# Fitting an antibody to a loop on a bacterial AMP-binding enzyme

The surface this antibody covers centers on a loop of the target, a bacterial AMP-binding enzyme, where two histidines, a glutamate and a tryptophan sit in a row. Beside it lie nonpolar side chains and an accessible stretch of backbone.

The target sequence: MIIRGGENIYPREIEDLLFTHDSVADVSVVGLPHHEWGEIVAAFVQARPGATLTPDDLISHCAGRIASYKIPQVWEFVAKFPQTASGKIQKFALRDHYLSRAGQRLQPDDTDRREA

The starting antibody Fv: VH: DVQLQESGPSLVKPSQTLSLTCSVTGDSVTSGAWSWIRKFPGNRLEYMGYVKDDGSIYYNPSLKSRISITRDTSKNQYYLDLNSVTTEDTATYYCANLAKGYWGQGTLVTVSA VL: DIVLTQSPATLSVTPGNSVSLSCRASQSVQSFLHWYQQKSHESPRLLIKFASQLHSGIPSRFSGSGSGTDFTLSINSVETEDFGMYFCQQSFRPPDTFGGGTKLEIK

Here is the predicted structure of the unmutated complex.
Amino acid sequence: MIIRGGENIYPREIEDLLFTHDSVADVSVVGLPHHEWGEIVAAFVQARPGATLTPDDLISHCAGRIASYKIPQVWEFVAKFPQTASGKIQKFALRDHYLSRAGQRLQPDDTDRREA
Amino acid sequence: DVQLQESGPSLVKPSQTLSLTCSVTGDSVTSGAWSWIRKFPGNRLEYMGYVKDDGSIYYNPSLKSRISITRDTSKNQYYLDLNSVTTEDTATYYCANLAKGYWGQGTLVTVSA
Amino acid sequence: DIVLTQSPATLSVTPGNSVSLSCRASQSVQSFLHWYQQKSHESPRLLIKFASQLHSGIPSRFSGSGSGTDFTLSINSVETEDFGMYFCQQSFRPPDTFGGGTKLEIK
């Protein structure tokens, strides 16, 4: 369960809808931390071989089929998902990979002070 | 039914501390991030900082040496203290929860000798 | 800090016509761009979140588009209640920053 701005968002609902798109081979939806929203919704998508797929294609696919606040804010296209020996997608590995990339921070560097 | 209400002095002398209270009804200050934002004459908005649900605090680096944001969860209030004010701190001050779209009505604070 | 530049500074429109307001970021904010309306003597009102998501209770004549650095707020068939100031705000990289605003006024 992802909590964005106090709203409950269930990854499975979004994954099931995205799987209905003809060009989607696989998908995993996870929460990413955000300094104001708590969590935001990220979709990691594997396109079928030879398909061209953009975030706008997938946003249009979702429009009118789920509440607009459930539509992912972050879209990442992956060639291959990290999997366990049993074939389960490792959502934690996807999240860690995204958060470690390219200097982008959704959290401030110096917010470590806590209330007494 | 969520309401945010700023309270505090409307006039503060230079070098003093500006202190404001935000009273929240209809939601808990332990839920989400609770911010202070100010609007200068000329319509420029500045994000000042927040206190969030886990107790962590953020201050805009432009204000970091002068600003303090605290909360009192038993009163469902949070507070702004801005030290060593100058006339450049004259602004309308808002409390807000940006992610939920909540804003107080704003309070004009004038810094004048 | 990420600078948001709004244009035009003032936009005059006859009620019933449609308008578009621009917000440009100094670096990518991905989809973390939000739009607010502020009428005289009122608090800001959240209209659009995450570039294109209509906030609860906002009329459907408001819409948003864009990603990265270039964003547009569109108002289809402007009503008299829509006149006022419009601000964009980014929440991608702290500190959050606001645009300088666009004043929408009657032509």

Every structure here is modeled and every binding outcome is a prediction, with nothing measured. Numbering runs sequentially along each chain instead of following an antibody scheme.

At the start, both antibody chains meet the target loop from His34 to Trp37, and the light chain also reaches target Ile40, Ser68, Tyr69, Gln73 and Val74. Each trial makes substitutions in the template, the best design so far.

## The central loop and its flanks

In trial 1, the predicted verdict on heavy-chain A33L is reduced binding. Ala33, in CDR-H1, only grazes target His35 and Glu36, and with leucine the model finds no reliable placement for the antibody. A light contact need not mean spare room, and leucine may simply be too large here.

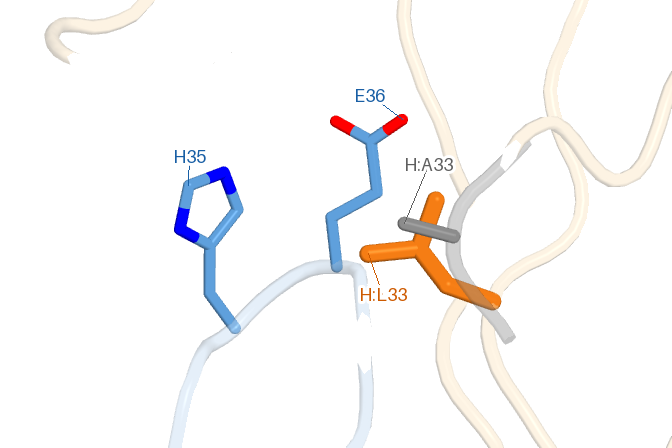
Heavy-chain A33L near target His35 and Glu36, with the old side chain gray, the new one orange and target residues blue. Only one of the repeated predictions is pictured each time, with dashes for its possible hydrogen bonds; only those that persist from model to model count as bonds in the text.

Owing to heavy-chain G32L in trial 2, the complex is predicted to strengthen. This CDR-H1 glycine has no lasting contact, whereas leucine rests against target Gly5. The added nonpolar contact seems to outweigh a lost hydrogen bond between heavy-chain Tyr47 and target Glu36. This variant becomes the template.

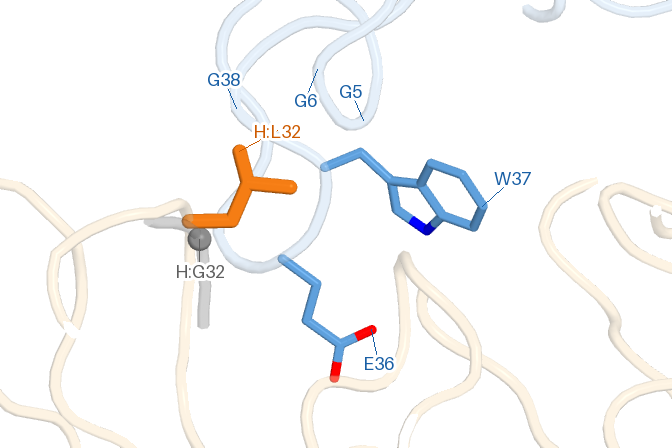
Heavy-chain G32L with target Gly5, Gly6, Glu36 and Trp37.

With the template as the baseline, light-chain F32S in trial 3 leaves predicted affinity about level. Phe32, in CDR-L1, lies against target His34, Ile40, Val74 and Leu106, while serine merely brushes Ile40. Its neighbors may compensate: light-chain Gln30 gains contact with target Val74 and a hydrogen bond to the Trp75 backbone, and light-chain Ser31 now bonds to target Gln73 backbone to backbone. The template keeps phenylalanine.

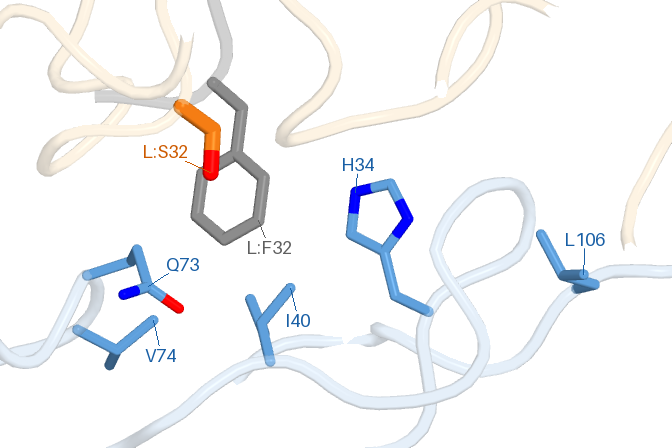
Light-chain F32S with target His34, Ile40, Val74 and Leu106.

In trial 4, predicted binding by the heavy-chain A33Y/A99L variant trails far behind the template's. Ala33 sits near target His35 and Glu36, and Ala99, in CDR-H3, lies against target Trp37. With both enlarged, no dependable binding arrangement emerges. Crowding at the loop is plausible, though neither substitution can be blamed alone.

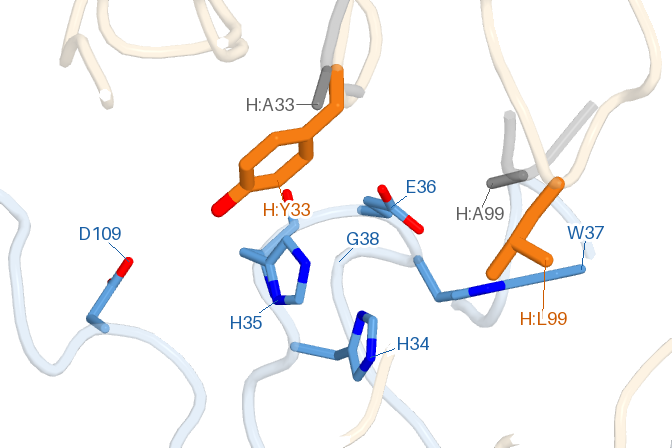
Heavy-chain A33Y/A99L laid onto the template's pose, beside target His34 through Gly38.

Against the target, the light-chain F32M/P94L form in trial 5 is predicted to perform better than the template. Flexible Met32 keeps phenylalanine's contacts with target His34 and Ile40 and trades Val74 and Leu106 for Gln73. Leu94, in CDR-L3, meets target His35 as proline does.

Light-chain Gln30 and Ser31 make the same gains as in trial 3, so methionine may permit that arrangement while retaining packing that serine gives up. The credit cannot be divided, and both substitutions enter the template.

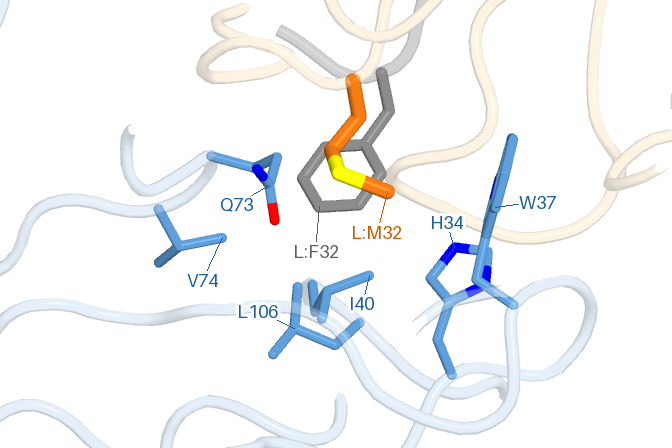
Light-chain F32M with target His34, Ile40, Gln73 and Val74.

## The rim and the pocket around target Glu36 and Trp37

Trial 6 builds heavy-chain Y59W/light-chain S31N from the template. It is predicted to be a far weaker binder. Tyr59, in CDR-H2, has no stable target contact, and tryptophan only skims target Arg113. Asn31 still hydrogen-bonds to the target Gln73 backbone, but serine's backbone-to-backbone pairing is gone. The antibody shifts, with light-chain Gln30 losing target Val74 and light-chain Met32 losing target His34 and Gln73. Either substitution could be loosening CDR-L1.

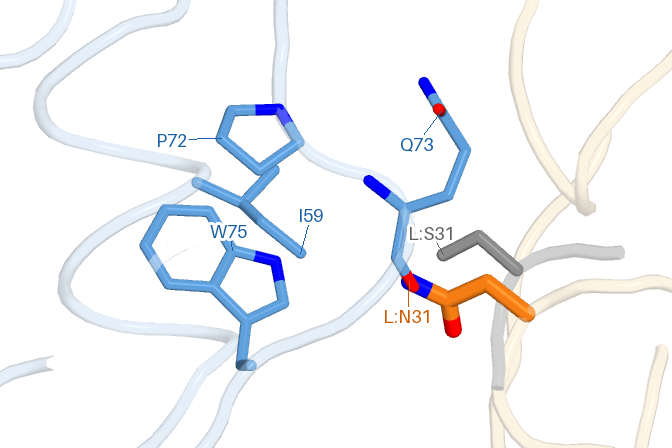
Light-chain S31N with target Ile59, Pro72, Gln73 and Trp75.

The modeled verdict on heavy-chain L32F, in trial 7, is reduced binding. Phenylalanine keeps leucine's contact with target Gly5 and adds Trp37, so the contacts alone do not explain the loss. A rigid ring may fit this spot less comfortably than an aliphatic chain. Leucine stays.

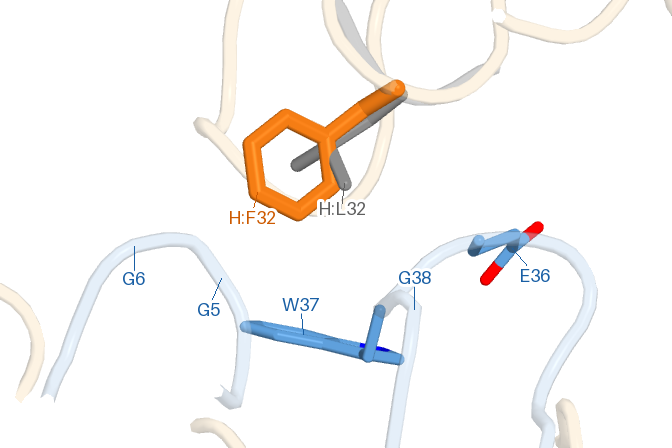
Heavy-chain L32F with target Gly5, Gly6 and Trp37.

Owing to heavy-chain A33I in trial 8, the modeled complex weakens sharply. Alanine's glancing contact with target His35 and Glu36 gives way to an antibody that cannot be placed with confidence. Leucine, isoleucine and, in a pair, tyrosine all have this result, which suggests little room at this position.

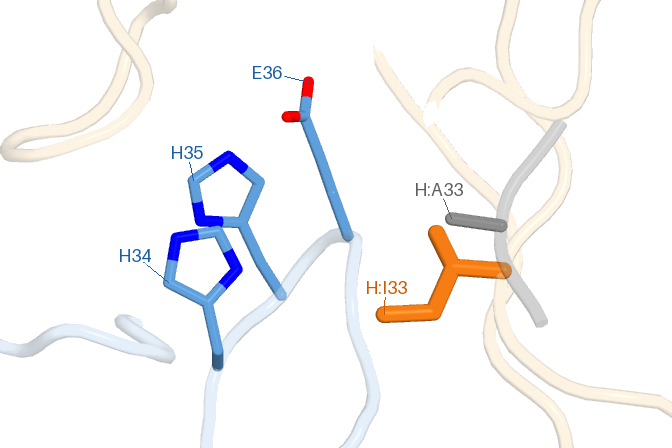
Heavy-chain A33I with target His34, His35 and Glu36.

Relative to the template, heavy-chain Y59N/light-chain K49V in trial 9 keeps expected affinity near baseline. Asn59, like tyrosine, makes no steady contact, and the framework Val49 meets target Trp37 as lysine does, suggesting that this contact needs no positive charge. Elsewhere, light-chain Ser91 gains a hydrogen bond to target His34, while CDR-L1 loses its backbone pairing with target Gln73 and its bond to Trp75. Neither substitution is kept.

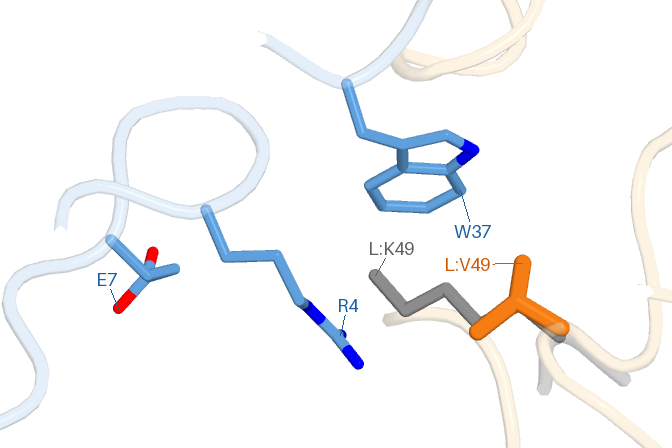
Light-chain K49V with target Arg4, Glu7 and Trp37.

In trial 10, computed binding by the heavy-chain L98V variant resembles that of the template. Both side chains lean on target Glu36 from CDR-H3, so the shorter one appears sufficient. Heavy-chain Tyr47 regains its hydrogen bond to that glutamate and heavy-chain Ile57 reaches target Glu115, without a clear net benefit. Leu98 remains.

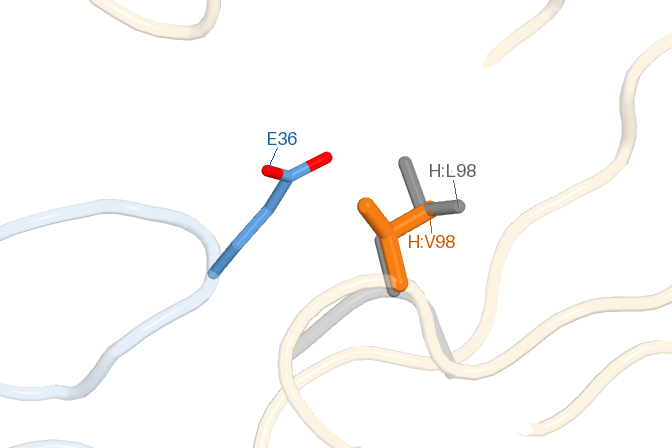
Heavy-chain L98V beside target Glu36.

Against the target, the light-chain Q89H form in trial 11 is predicted to perform on a par with the template. Glutamine and histidine both make only faint contact with target Glu36, so this CDR-L3 position probably contributes little. A new hydrogen bond from light-chain Gln30 to target Glu76 makes no evident difference, and the template is unchanged.

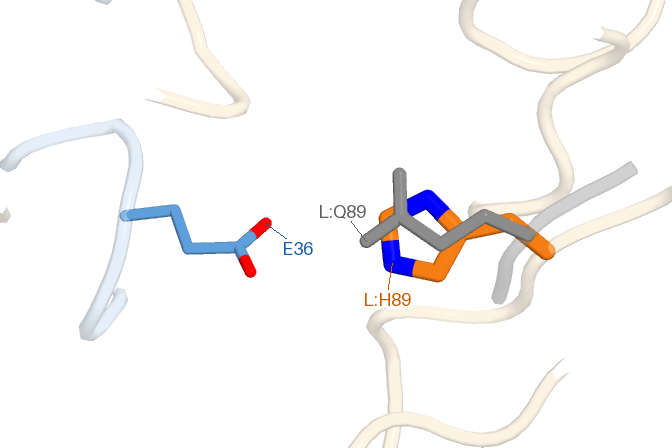
Light-chain Q89H beside target Glu36.

## The CDR3 loops and their surroundings

Trial 12 builds heavy-chain L32G/light-chain D96S from the template. It is the weaker binder in the prediction. Glycine gives up leucine's contact with target Gly5, and the antibody adopts a different pose in which that glycine grazes target Met1, Ile3 and Asn8.

In CDR-L3, serine removes Asp96's negative charge from beside target Glu36, but also its hydrogen bond to target His35. Any relief from repulsion apparently fails to cover the losses, although the pair hides what each substitution does alone.

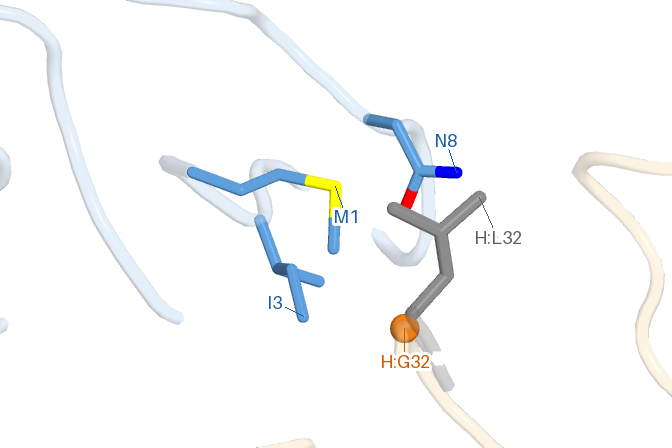
Heavy-chain L32G with target Met1, Ile3 and Asn8, the template laid onto the variant's pose.

For heavy-chain Y59W/light-chain F92P in trial 13, the predicted verdict is greatly reduced binding. Trp59 reaches target Asp112 and Arg114, where tyrosine has no steady partner. In CDR-L3, Phe92's faint contact with target Leu106 becomes proline's faint contact with His34 and Arg105. The antibody shifts, and light-chain Ser31 and Met32 lose their hold on target Gln73.

Proline may distort its loop. However, both variants containing Y59W shift and fare far worse, which casts suspicion on the tryptophan without isolating it.

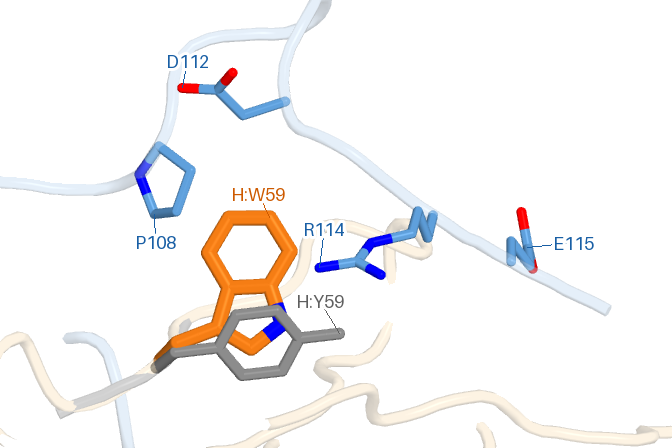
Heavy-chain Y59W with target Pro108, Asp112, Arg114 and Glu115.

Owing to heavy-chain A99T in trial 14, the complex is expected to weaken. Alanine nestles against target Glu36 and Trp37. Threonine keeps the Trp37 contact but exchanges the Glu36 packing for a hydrogen bond to that residue's backbone. The bond may not repay the cost of fitting a larger, polar group into a tight space, a reading consistent with the result for A33Y/A99L. Alanine stays.

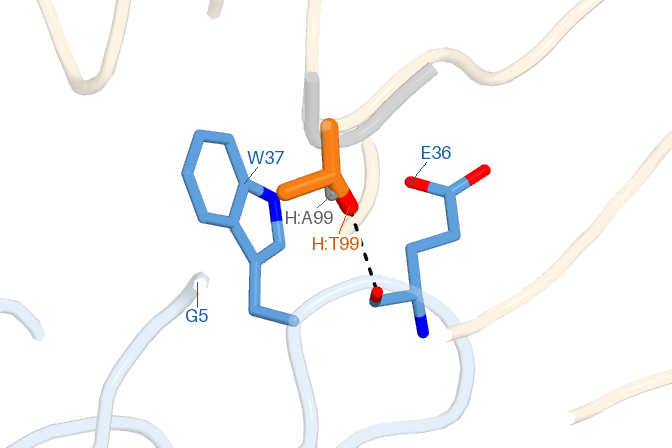
Heavy-chain A99T with target Gly5, Glu36 and Trp37.

## The light-chain face, from target His34 to Gln73

With the template as the baseline, light-chain S91D in trial 15 raises predicted affinity. Ser91, in CDR-L3, offers a backbone hydrogen bond to target His34. Aspartate preserves it, fits against target His34 and Glu36, and hydrogen-bonds to Trp37, whose ring NH is a natural partner for a carboxylate. Heavy-chain Tyr47 also bonds to and rests against target Glu36. These gains seem to outweigh bringing another acid near that glutamate, and Asp91 joins the template.

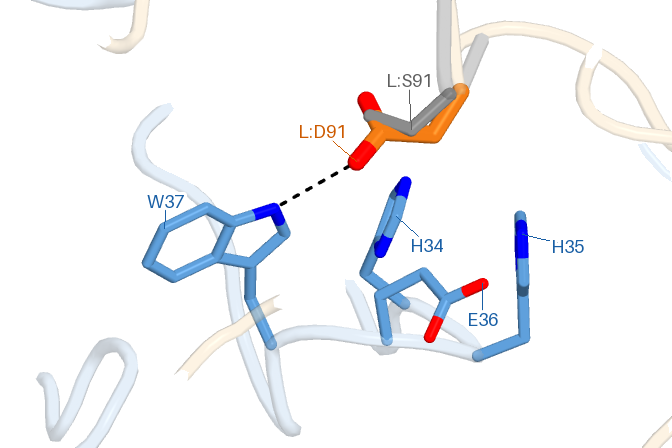
Light-chain S91D with target His34, His35, Glu36 and Trp37.

In trial 16, predicted binding by the light-chain S31L/Q53L variant surpasses that of the template. Leu31 retains serine's packing and backbone pairing with target Gln73 and extends to nonpolar target Ile59. In CDR-L2, Leu53 gives up glutamine's hydrogen bond to target Arg4 but stays against Ser68 and Tyr69. Burying more nonpolar surface is a plausible reason, though the two contributions are not separated. Both are carried forward.

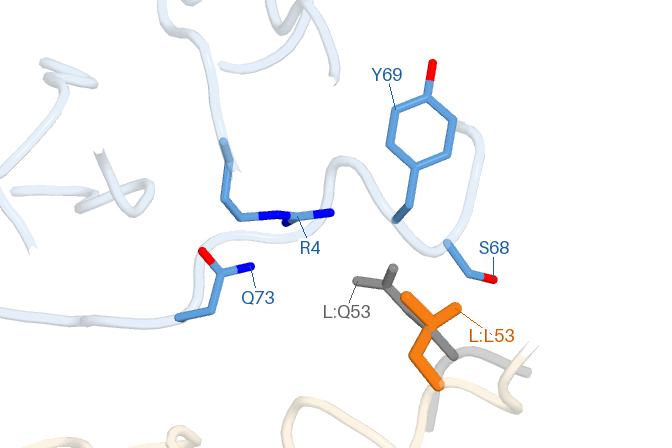
Light-chain Q53L with target Arg4, Ser68, Tyr69 and Gln73.

## The whole interface

The best design combines heavy-chain G32L with light-chain S31L/F32M/Q53L/S91D/P94L. It is predicted to bind far better than the starting antibody, and its interface is modeled with confidence.

Its sequence: VH: DVQLQESGPSLVKPSQTLSLTCSVTGDSVTSLAWSWIRKFPGNRLEYMGYVKDDGSIYYNPSLKSRISITRDTSKNQYYLDLNSVTTEDTATYYCANLAKGYWGQGTLVTVSA VL: DIVLTQSPATLSVTPGNSVSLSCRASQSVQLMLHWYQQKSHESPRLLIKFASLLHSGIPSRFSGSGSGTDFTLSINSVETEDFGMYFCQQDFRLPDTFGGGTKLEIK

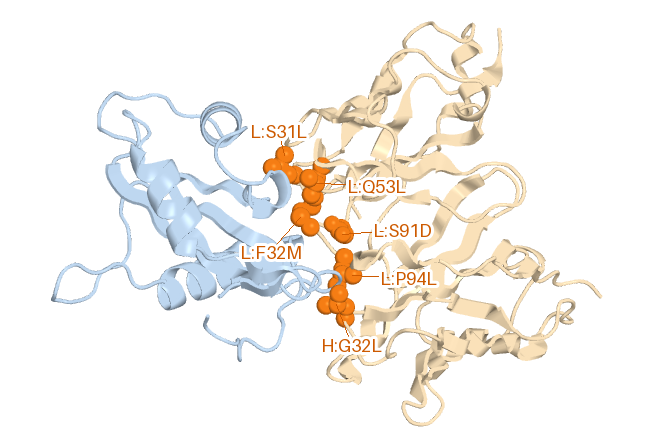
The final complex, with the target pale blue, the antibody pale orange and side chains that differ from the start as orange spheres.

The predictions favor a binder that closely surrounds target His34 through Trp37. Hydrogen bonds come from light-chain Asp91 and Asp96 and heavy-chain Tyr47. Light-chain His34, Lys49 and Phe50 enclose target Trp37, while heavy-chain Tyr50 and light-chain Leu94 meet target His35. On the heavy chain, small alanines do best at positions 33 and 99, leucine beats glycine and phenylalanine at 32, and either leucine or valine serves at 98.

Beside the loop, the predictions favor nonpolar side chains at light-chain positions 31, 32 and 53, each adopted as part of a pair, with the backbone pairing to target Gln73 intact. They argue against added bulk at heavy-chain 33 and 99 and, less certainly, against tryptophan at heavy-chain 59 or light-chain Asn31, Pro92 and Ser96, all tested only in pairs. New contacts at the rim appear to be a poor trade when they come with a looser hold on the central loop or target Gln73.